A phenylalanine on an exposed strand lies at the heart of this site on dUTP diphosphatase, the enzyme that hydrolyzes dUTP. The starting design, a 72-residue minibinder, pairs its second strand with that target strand and rests its first helix alongside. Every structure and outcome here is computed, and none is measured.

Target sequence: MNIRIKYFTDEIERLRYVDGKSDWIDLRAAKEVELKKGEFALIPLGVAMELPAGYEAHVVPRSSTFKNFGIIQTNSMGVIDETYCGDNDQWFFPAYALRDTVIHVNDRICQFRIMEHQPAVTFEETEKLGNEDRGGHGSTGKS

Starting binder: GRSEYVPATFIIEIDGEERRFIIFVNENGEYSERFLEMVRRFFRENFGEEEGERLFEEFLEFLRELRERRRR

The two are predicted to dock like this:
């Protein structure tokens, strides 16, 4: 799959997989942001993309985002759909700071993956699923 | 565009406390409808539809004042 990408600055590294170890690609802050505890920011990520029809992007923190930067993502997961594809449709990370922090240009503050839209689902209601209970965490046979 | 984005601080009130919301705006004080829709969605998703719309209206007024302050 080939994605057309526009960069809003020369100051961030071009996106790439890291060593082929993950399906996720890190995203970088395009501007320096100083946040005090309790402040919000829409942190520019310096990119816009043309996603193929039937696909969307999911943006989440890295496992180290809070440890390194003291920020959390306010909307849990960012969803970029294929209609958000204009030259000025820059990606942003919606951050809330739980401690004083400085985020520098090029810092890897989140990550994304491209996903195909799921098939349409329907539900069939039943009073019983008819399967044996898994039990608690681990197994019922663990003792 | 080629316009430089610069930081601006929008003040909002949450639970009786003022909070600073840092955004990055076009240095000319101009912004696209898509940018505004993204900010509107941010407010609605984080503060609910009614409160988010109210905060977005305050945000639009903030932008008008910011644009006027950049006038020569």
């Amino acid at each position: 799959m080939n994605i057309r990408i526009k960069y809003f600055t020369d100051e961030i590294e071009r996106l790439r997989y890291v060593d082929g170890k993950s399906d996720w690609i890190d995203l970088r802050a395009a501007k320096e942001v100083e946040l005090k505890k309790g402040e919000f920011a829409l942190i520019p990520l310096g990119v816009a993309m043309e996603l193929p029809a039937g696909y969307e992007a999911h943006v989440v923190p890295r496992s180290s985002t809070f440890k390194n930067f003291g920020i959390i993502q306010t909307n849990s997961m960012g969803v970029i759909d294929e209609t958000y594809c204009g030259d000025n449709d820059q990606w942003f990370f919606p951050a809330y700071a739980l401690r004083d922090t400085v985020i520098h240009v090029n810092d890897r503050i989140c990550q994304f993956r491209i996903m195909e839209h799921q098939p349409a689902v329907t539900f069939e209601e039943t009073e019983k699923l008819g399967n044996e209970d898994r039990g608690g965490h681990g197994s019922t046979g663990k003792s | 565009g080629r316009s430089e984005y610069v930081p601006a601080t929008f003040i909002i009130e949450i639970d009786g406390e003022e909070r600073r919301f840092i955004i990055f705006v076009n240095e000319n004080g101009e912004y696209s409808e898509r940018f505004l829709e993204m900010v509107r969605r941010f407010f609605r998703e984080n503060f609910g539809e009614e409160e988010g719309e109210r905060l977005f209206e305050e945000f639009l007024e903030f932008l008008r004042e910011l644009r006027e302050r950049r006038r020569r």

Each step mutates the reference, meaning the best design so far, and is judged against it.

## Step 1: Glu4Gln and Arg20Phe

What happens when the binder gives up two charges through Glu4Gln and Arg20Phe?

Prediction: The pair is computed to be unfavorable, and the start remains the reference. Originally, binder Glu4 forms a salt bridge with target Lys31, while binder Arg20 forms one with target Glu39 and shares backbone hydrogen bonding with target Phe40. The mutant cannot be placed reliably on the target. Lost charge pairing may be responsible, but neither mutation is tested alone.

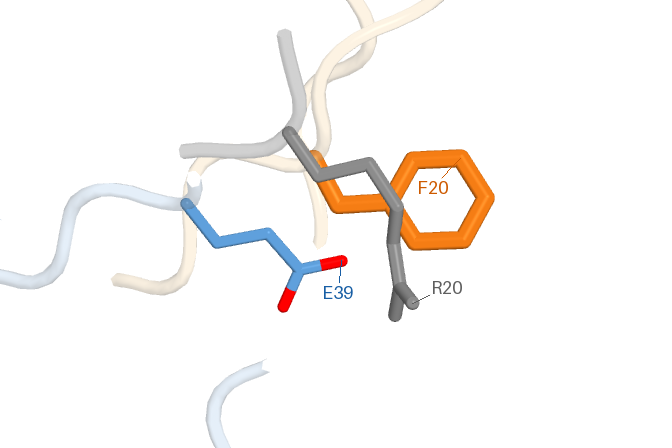
Arg20Phe beside target Glu39, with the old side chain in gray, the new one in orange and the target in blue. Only one of the repeated predictions is pictured each time, with dashes for its possible hydrogen bonds; the text counts only contacts that most of the models share.

## Step 2: Ser3Glu and Tyr5Trp

How do Ser3Glu and Tyr5Trp, near the binder's amino terminus, affect the design?

Prediction: Together they are predicted to be harmless, and neither is kept. Binder Glu3 reaches target Lys6 and Phe8, where serine had no stable partner. Binder Trp5 exchanges a backbone hydrogen bond to target Lys31 for contact with target Phe8, Gln90 and Phe92, and binder Glu4 loses its salt bridge. The gains and losses may cancel.

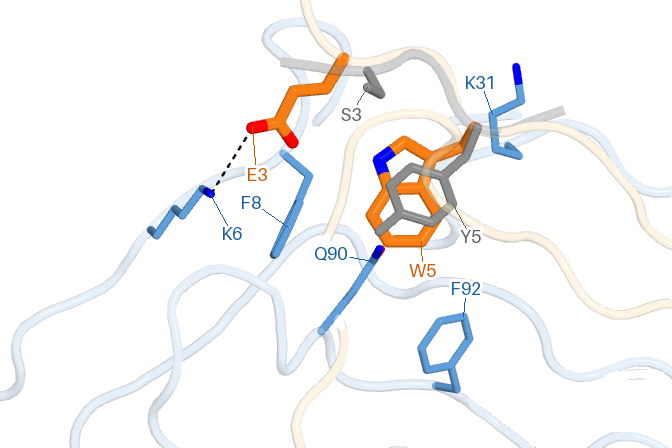
Ser3Glu and Tyr5Trp with target Lys6, Phe8, Lys31, Gln90 and Phe92.

## Step 3: Phe21Leu

What does Phe21Leu do by removing a ring from the binder's second strand?

Prediction: This mutation is predicted to be helpful and enters the reference. Leucine still touches target Phe40 and Ala41 but gives up target Leu42, which binder Ile23 now meets. A smaller side chain may let the paired strands settle together more comfortably.

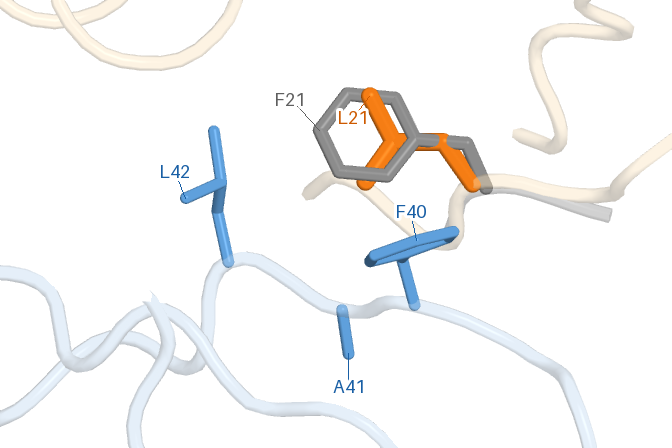
Phe21Leu with target Phe40, Ala41 and Leu42.

## Step 4: Glu4Met

Does it matter if Glu4Met makes an acidic binder loop residue nonpolar?

Prediction: The change is computed to be neutral, so Glu4 stays. Methionine loses the salt bridge to target Lys31 and finds no lasting replacement. That bridge appears dispensable, which casts suspicion on Arg20Phe in step 1 without proving the case.

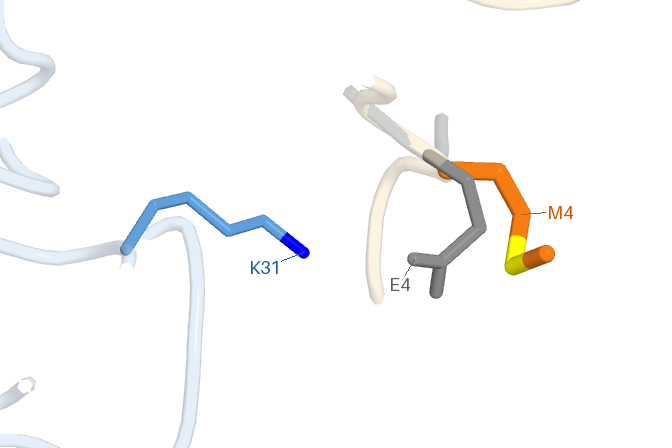
Glu4Met with target Lys31.

## Step 5: Arg34Ile

How does the binder's first helix respond to Arg34Ile?

Prediction: Isoleucine is predicted to be harmless, though it is not adopted. Binder Arg34 lies against target Thr83 and Tyr84 and hydrogen bonds to the Thr83 backbone. Isoleucine retains only the Tyr84 contact, suggesting that the hydrogen bond contributes little.

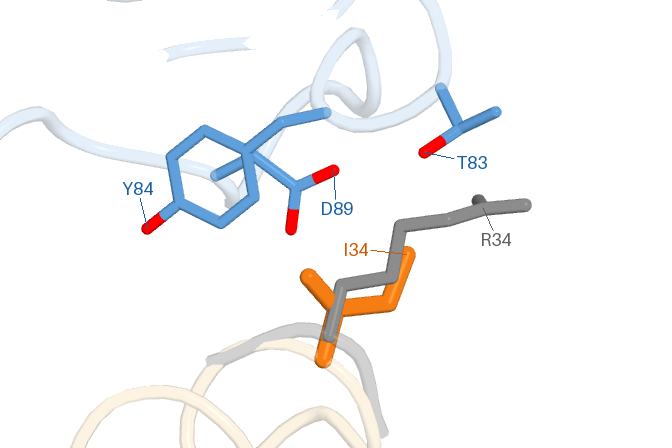
Arg34Ile with target Thr83, Tyr84 and Asp89.

## Step 6: Tyr31Phe

What follows when Tyr31Phe removes a hydroxyl from a binder loop?

Prediction: The result is computed to be favorable, and Phe31 is carried forward. Neither ring makes sustained contact with the target, so the interface contacts do not explain the gain.

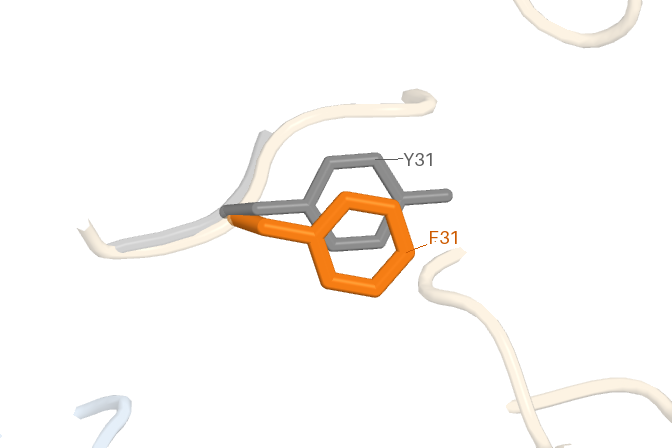
Tyr31Phe, with no target residue near enough to draw.

## Step 7: Ile23Thr and Asn46Asp

What comes of making the binder more polar with Ile23Thr and Asn46Asp?

Prediction: The combination is predicted to be very harmful and is discarded. Binder Thr23 still touches target Leu42, and binder Asp46 keeps the hydrogen bond to target Thr74 while also leaning against it. These surviving contacts do not account for so large a loss. Polarity beside a leucine or a partly buried charge could be costly, but the two effects cannot be separated.

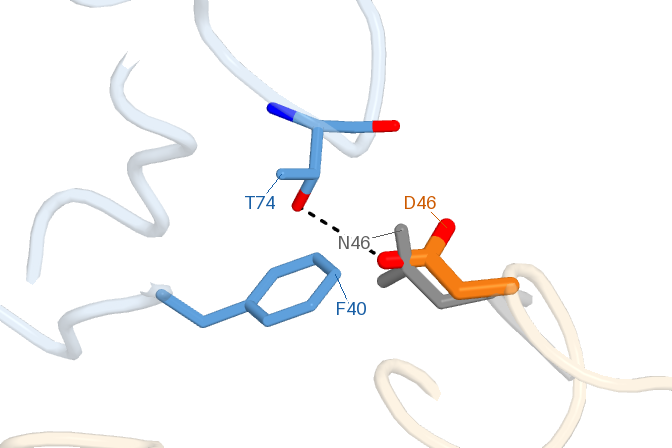
Asn46Asp with target Phe40 and Thr74.

## Step 8: Phe24Asp

Phe24Asp puts an acid on the binder near target Lys31, so how does it compare with the ring?

Prediction: Aspartate is computed to be unfavorable, and the reference keeps Phe24. The ring covers target Lys31, Val33 and Pro44, whereas the acid gains a salt bridge to Lys31 but no longer reaches Val33. Much of a lysine side chain is hydrocarbon, and this patch seems to reward nonpolar cover more than charge pairing.

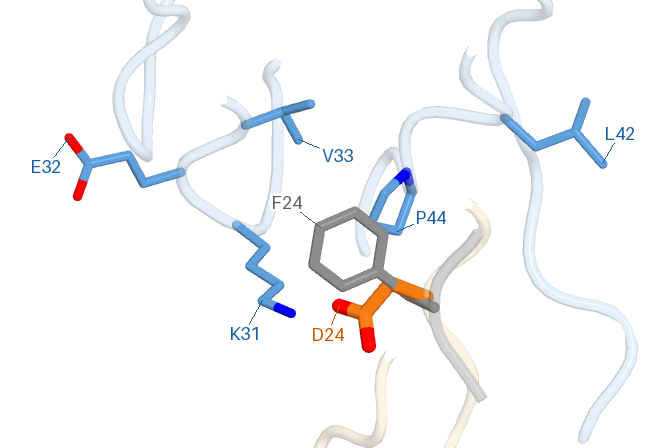
Phe24Asp with target Lys31, Glu32, Val33, Leu42 and Pro44.

## Step 9: Arg34Pro and Glu50Arg

What is the effect of Arg34Pro in the binder's first helix together with Glu50Arg in its second?

Prediction: The pair is predicted to be helpful, and both join the reference. Proline keeps arginine's contacts with target Tyr84 and Asp89 but loses target Thr83, hydrogen bond included. Binder position 50 has no regular target partner before or after. Proline can suit the beginning of a helix, so the benefit may lie within the binder, though neither mutation can claim it alone.

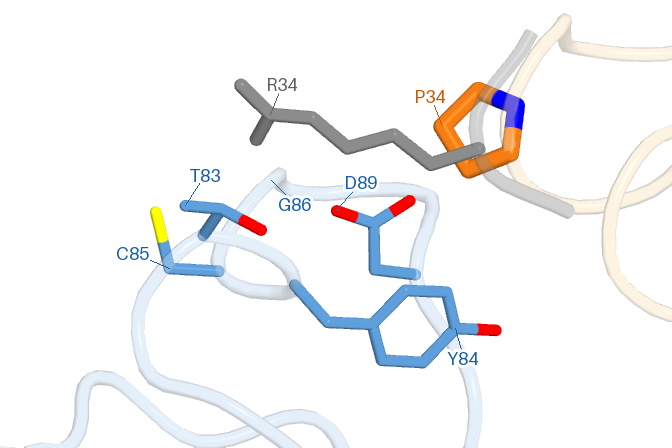
Arg34Pro with target Thr83, Tyr84, Cys85, Gly86 and Asp89.

## Step 10: Leu21Tyr

How does the binder's pairing strand take to the hydroxyl-bearing ring of Leu21Tyr?

Prediction: Tyrosine is computed to be strongly unfavorable, so leucine stays. The ring touches target Phe40 but loses Ala41. Farther away, binder Phe42 parts from target Leu42 and Pro94, and binder Tyr5 loses its hydrogen bond to target Lys31. As step 3 also suggests, bulk here may disturb the surrounding fit.

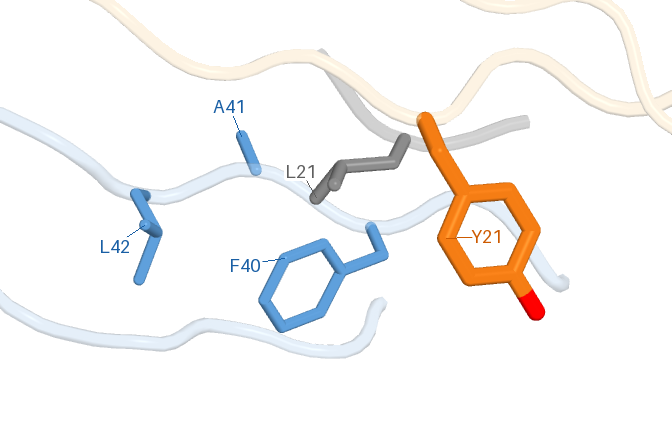
Leu21Tyr with target Phe40, Ala41 and Leu42.

## Step 11: Phe24Trp and Pro34Gly

What if Phe24Trp enlarges one binder side chain while Pro34Gly removes another?

Prediction: This combination is computed to be favorable and becomes the reference. Tryptophan keeps target Lys31, Val33 and Pro44 and adds target Leu42, which binder Met38 releases. Glycine only grazes proline's former partners, target Tyr84 and Asp89, while binder Ser32 meets target Asn88. Either the broader ring or a freer backbone could be responsible.

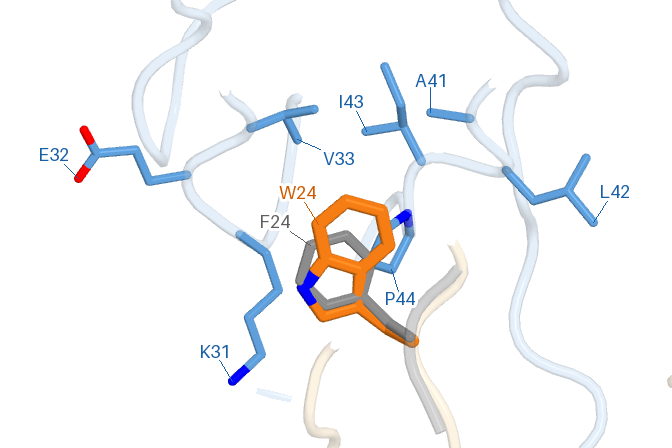
Phe24Trp with target residues including Lys31, Val33, Leu42 and Pro44.

## Step 12: Glu57Arg

Does reversing a charge in the binder's second helix with Glu57Arg make a difference?

Prediction: The reversal is predicted to be harmless and is left behind. Neither side chain engages the target consistently, which fits the lack of effect.

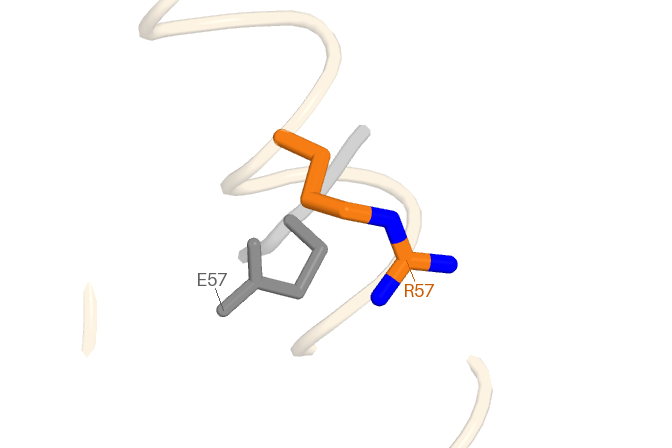
Glu57Arg, with no target residue close enough to show.

## Step 13: Leu21Val

What happens when Leu21Val shortens the binder side chain beside target Phe40?

Prediction: Valine is predicted to be helpful and is retained. It keeps target Phe40 and lets go of Ala41. Among other shifts, binder Arg19 hydrogen bonds to the backbone of target Gly38, binder Tyr5 reaches target Phe92, and binder Trp24 loses target Leu42. Valine is compact and well suited to strands, which may explain why it outdoes leucine, just as leucine outdoes both rings.

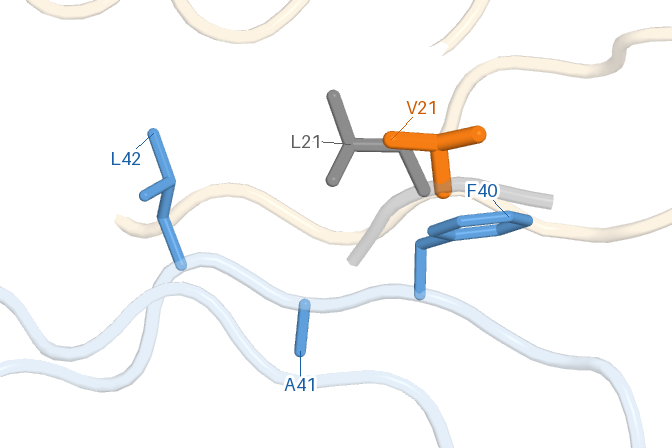
Leu21Val with target Phe40, Ala41 and Leu42.

## Step 14: Arg19Leu

How does Arg19Leu fare on the same binder strand?

Prediction: Leucine is predicted to be harmful here, and Arg19 remains. Arginine rests against target Gly38 and hydrogen bonds to its backbone, whereas leucine merely brushes target Gly38 and Phe40. Losing that polar attachment plausibly loosens this end of the strand.

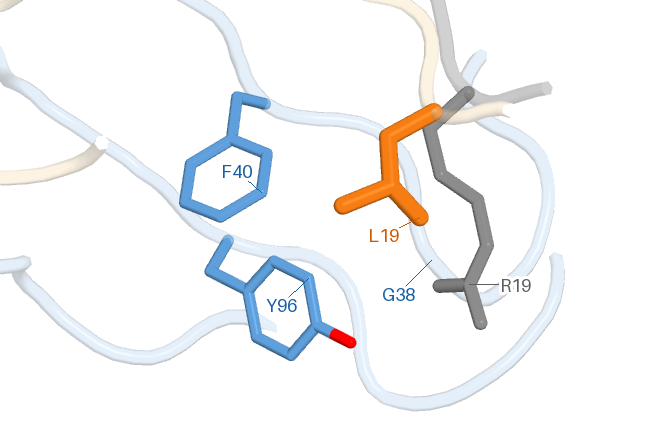
Arg19Leu with target Gly38, Phe40 and Tyr96.

## Step 15: Arg2Lys

What changes when Arg2Lys swaps one positive binder residue for another?

Prediction: The swap is computed to be neutral and is not taken up. Lysine preserves the contact with target Phe8 but lacks arginine's salt bridge to target Asp10. Like the bridge in step 4, this one seems to add little, perhaps because water competes for the charges.

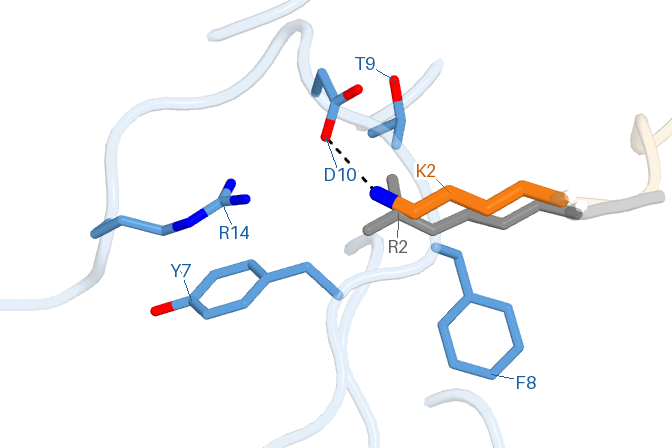
Arg2Lys with target Tyr7, Phe8, Thr9, Asp10 and Arg14.

## Step 16: Trp24Phe

What does Trp24Phe do by restoring the binder's original ring?

Prediction: The reversion is predicted to be harmless, and the reference keeps Trp24. Both rings cover target Lys31, Val33 and Pro44. Their equivalence points toward Pro34Gly as the source of the gain in step 11, although binder position 21 has changed in the meantime.

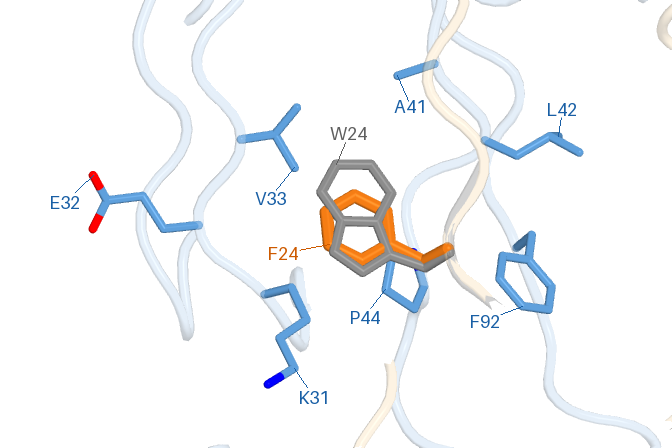
Trp24Phe with target residues including Lys31, Val33 and Pro44.

## What the predictions favor

The best design is the one from step 13, which differs from the start by Phe21Val, Phe24Trp, Tyr31Phe, Arg34Gly and Glu50Arg. It is computed to be far more favorable than the start, with a confidently modelled interface.

Final binder: GRSEYVPATFIIEIDGEERRVIIWVNENGEFSEGFLEMVRRFFRENFGEREGERLFEEFLEFLRELRERRRR

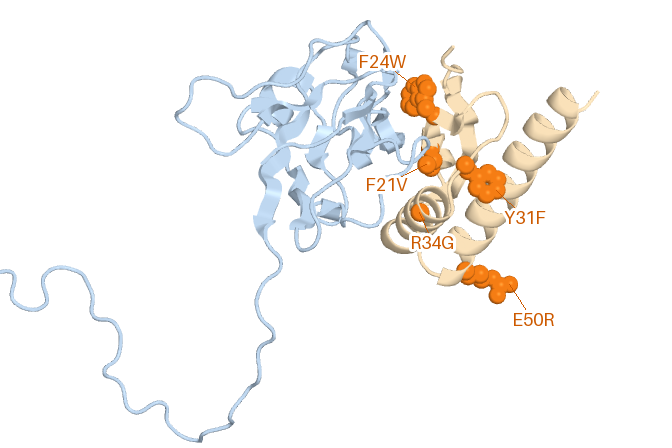
The final complex, with the target in pale blue, the binder in pale orange and side chains that differ from the start as orange spheres.

The predictions favor a binder strand whose backbone, at positions 20 and 22, pairs with target Phe40 and Leu42. Nonpolar side chains surround this pairing: binder Ile14 and Phe47 meet target Phe40, while binder Phe35, Met38 and Phe42 spread over target Leu42, Phe92 and Pro94. These side chains are never mutated, so their role is inferred from contacts alone.

Along the binder strand, the preference is for arginine at 19, a compact nonpolar residue such as valine at 21, and phenylalanine or tryptophan at 24. Binder position 31 does better with phenylalanine than tyrosine, position 34 needs no long side chain, and the salt bridges from positions 2 and 4 appear optional.

The binder substitutions to avoid are leucine at 19, an aromatic ring at 21 and aspartate at 24. Keeping Arg20, Ile23 and Asn46 is also prudent, although the predicted cost of replacing them comes only from paired mutations.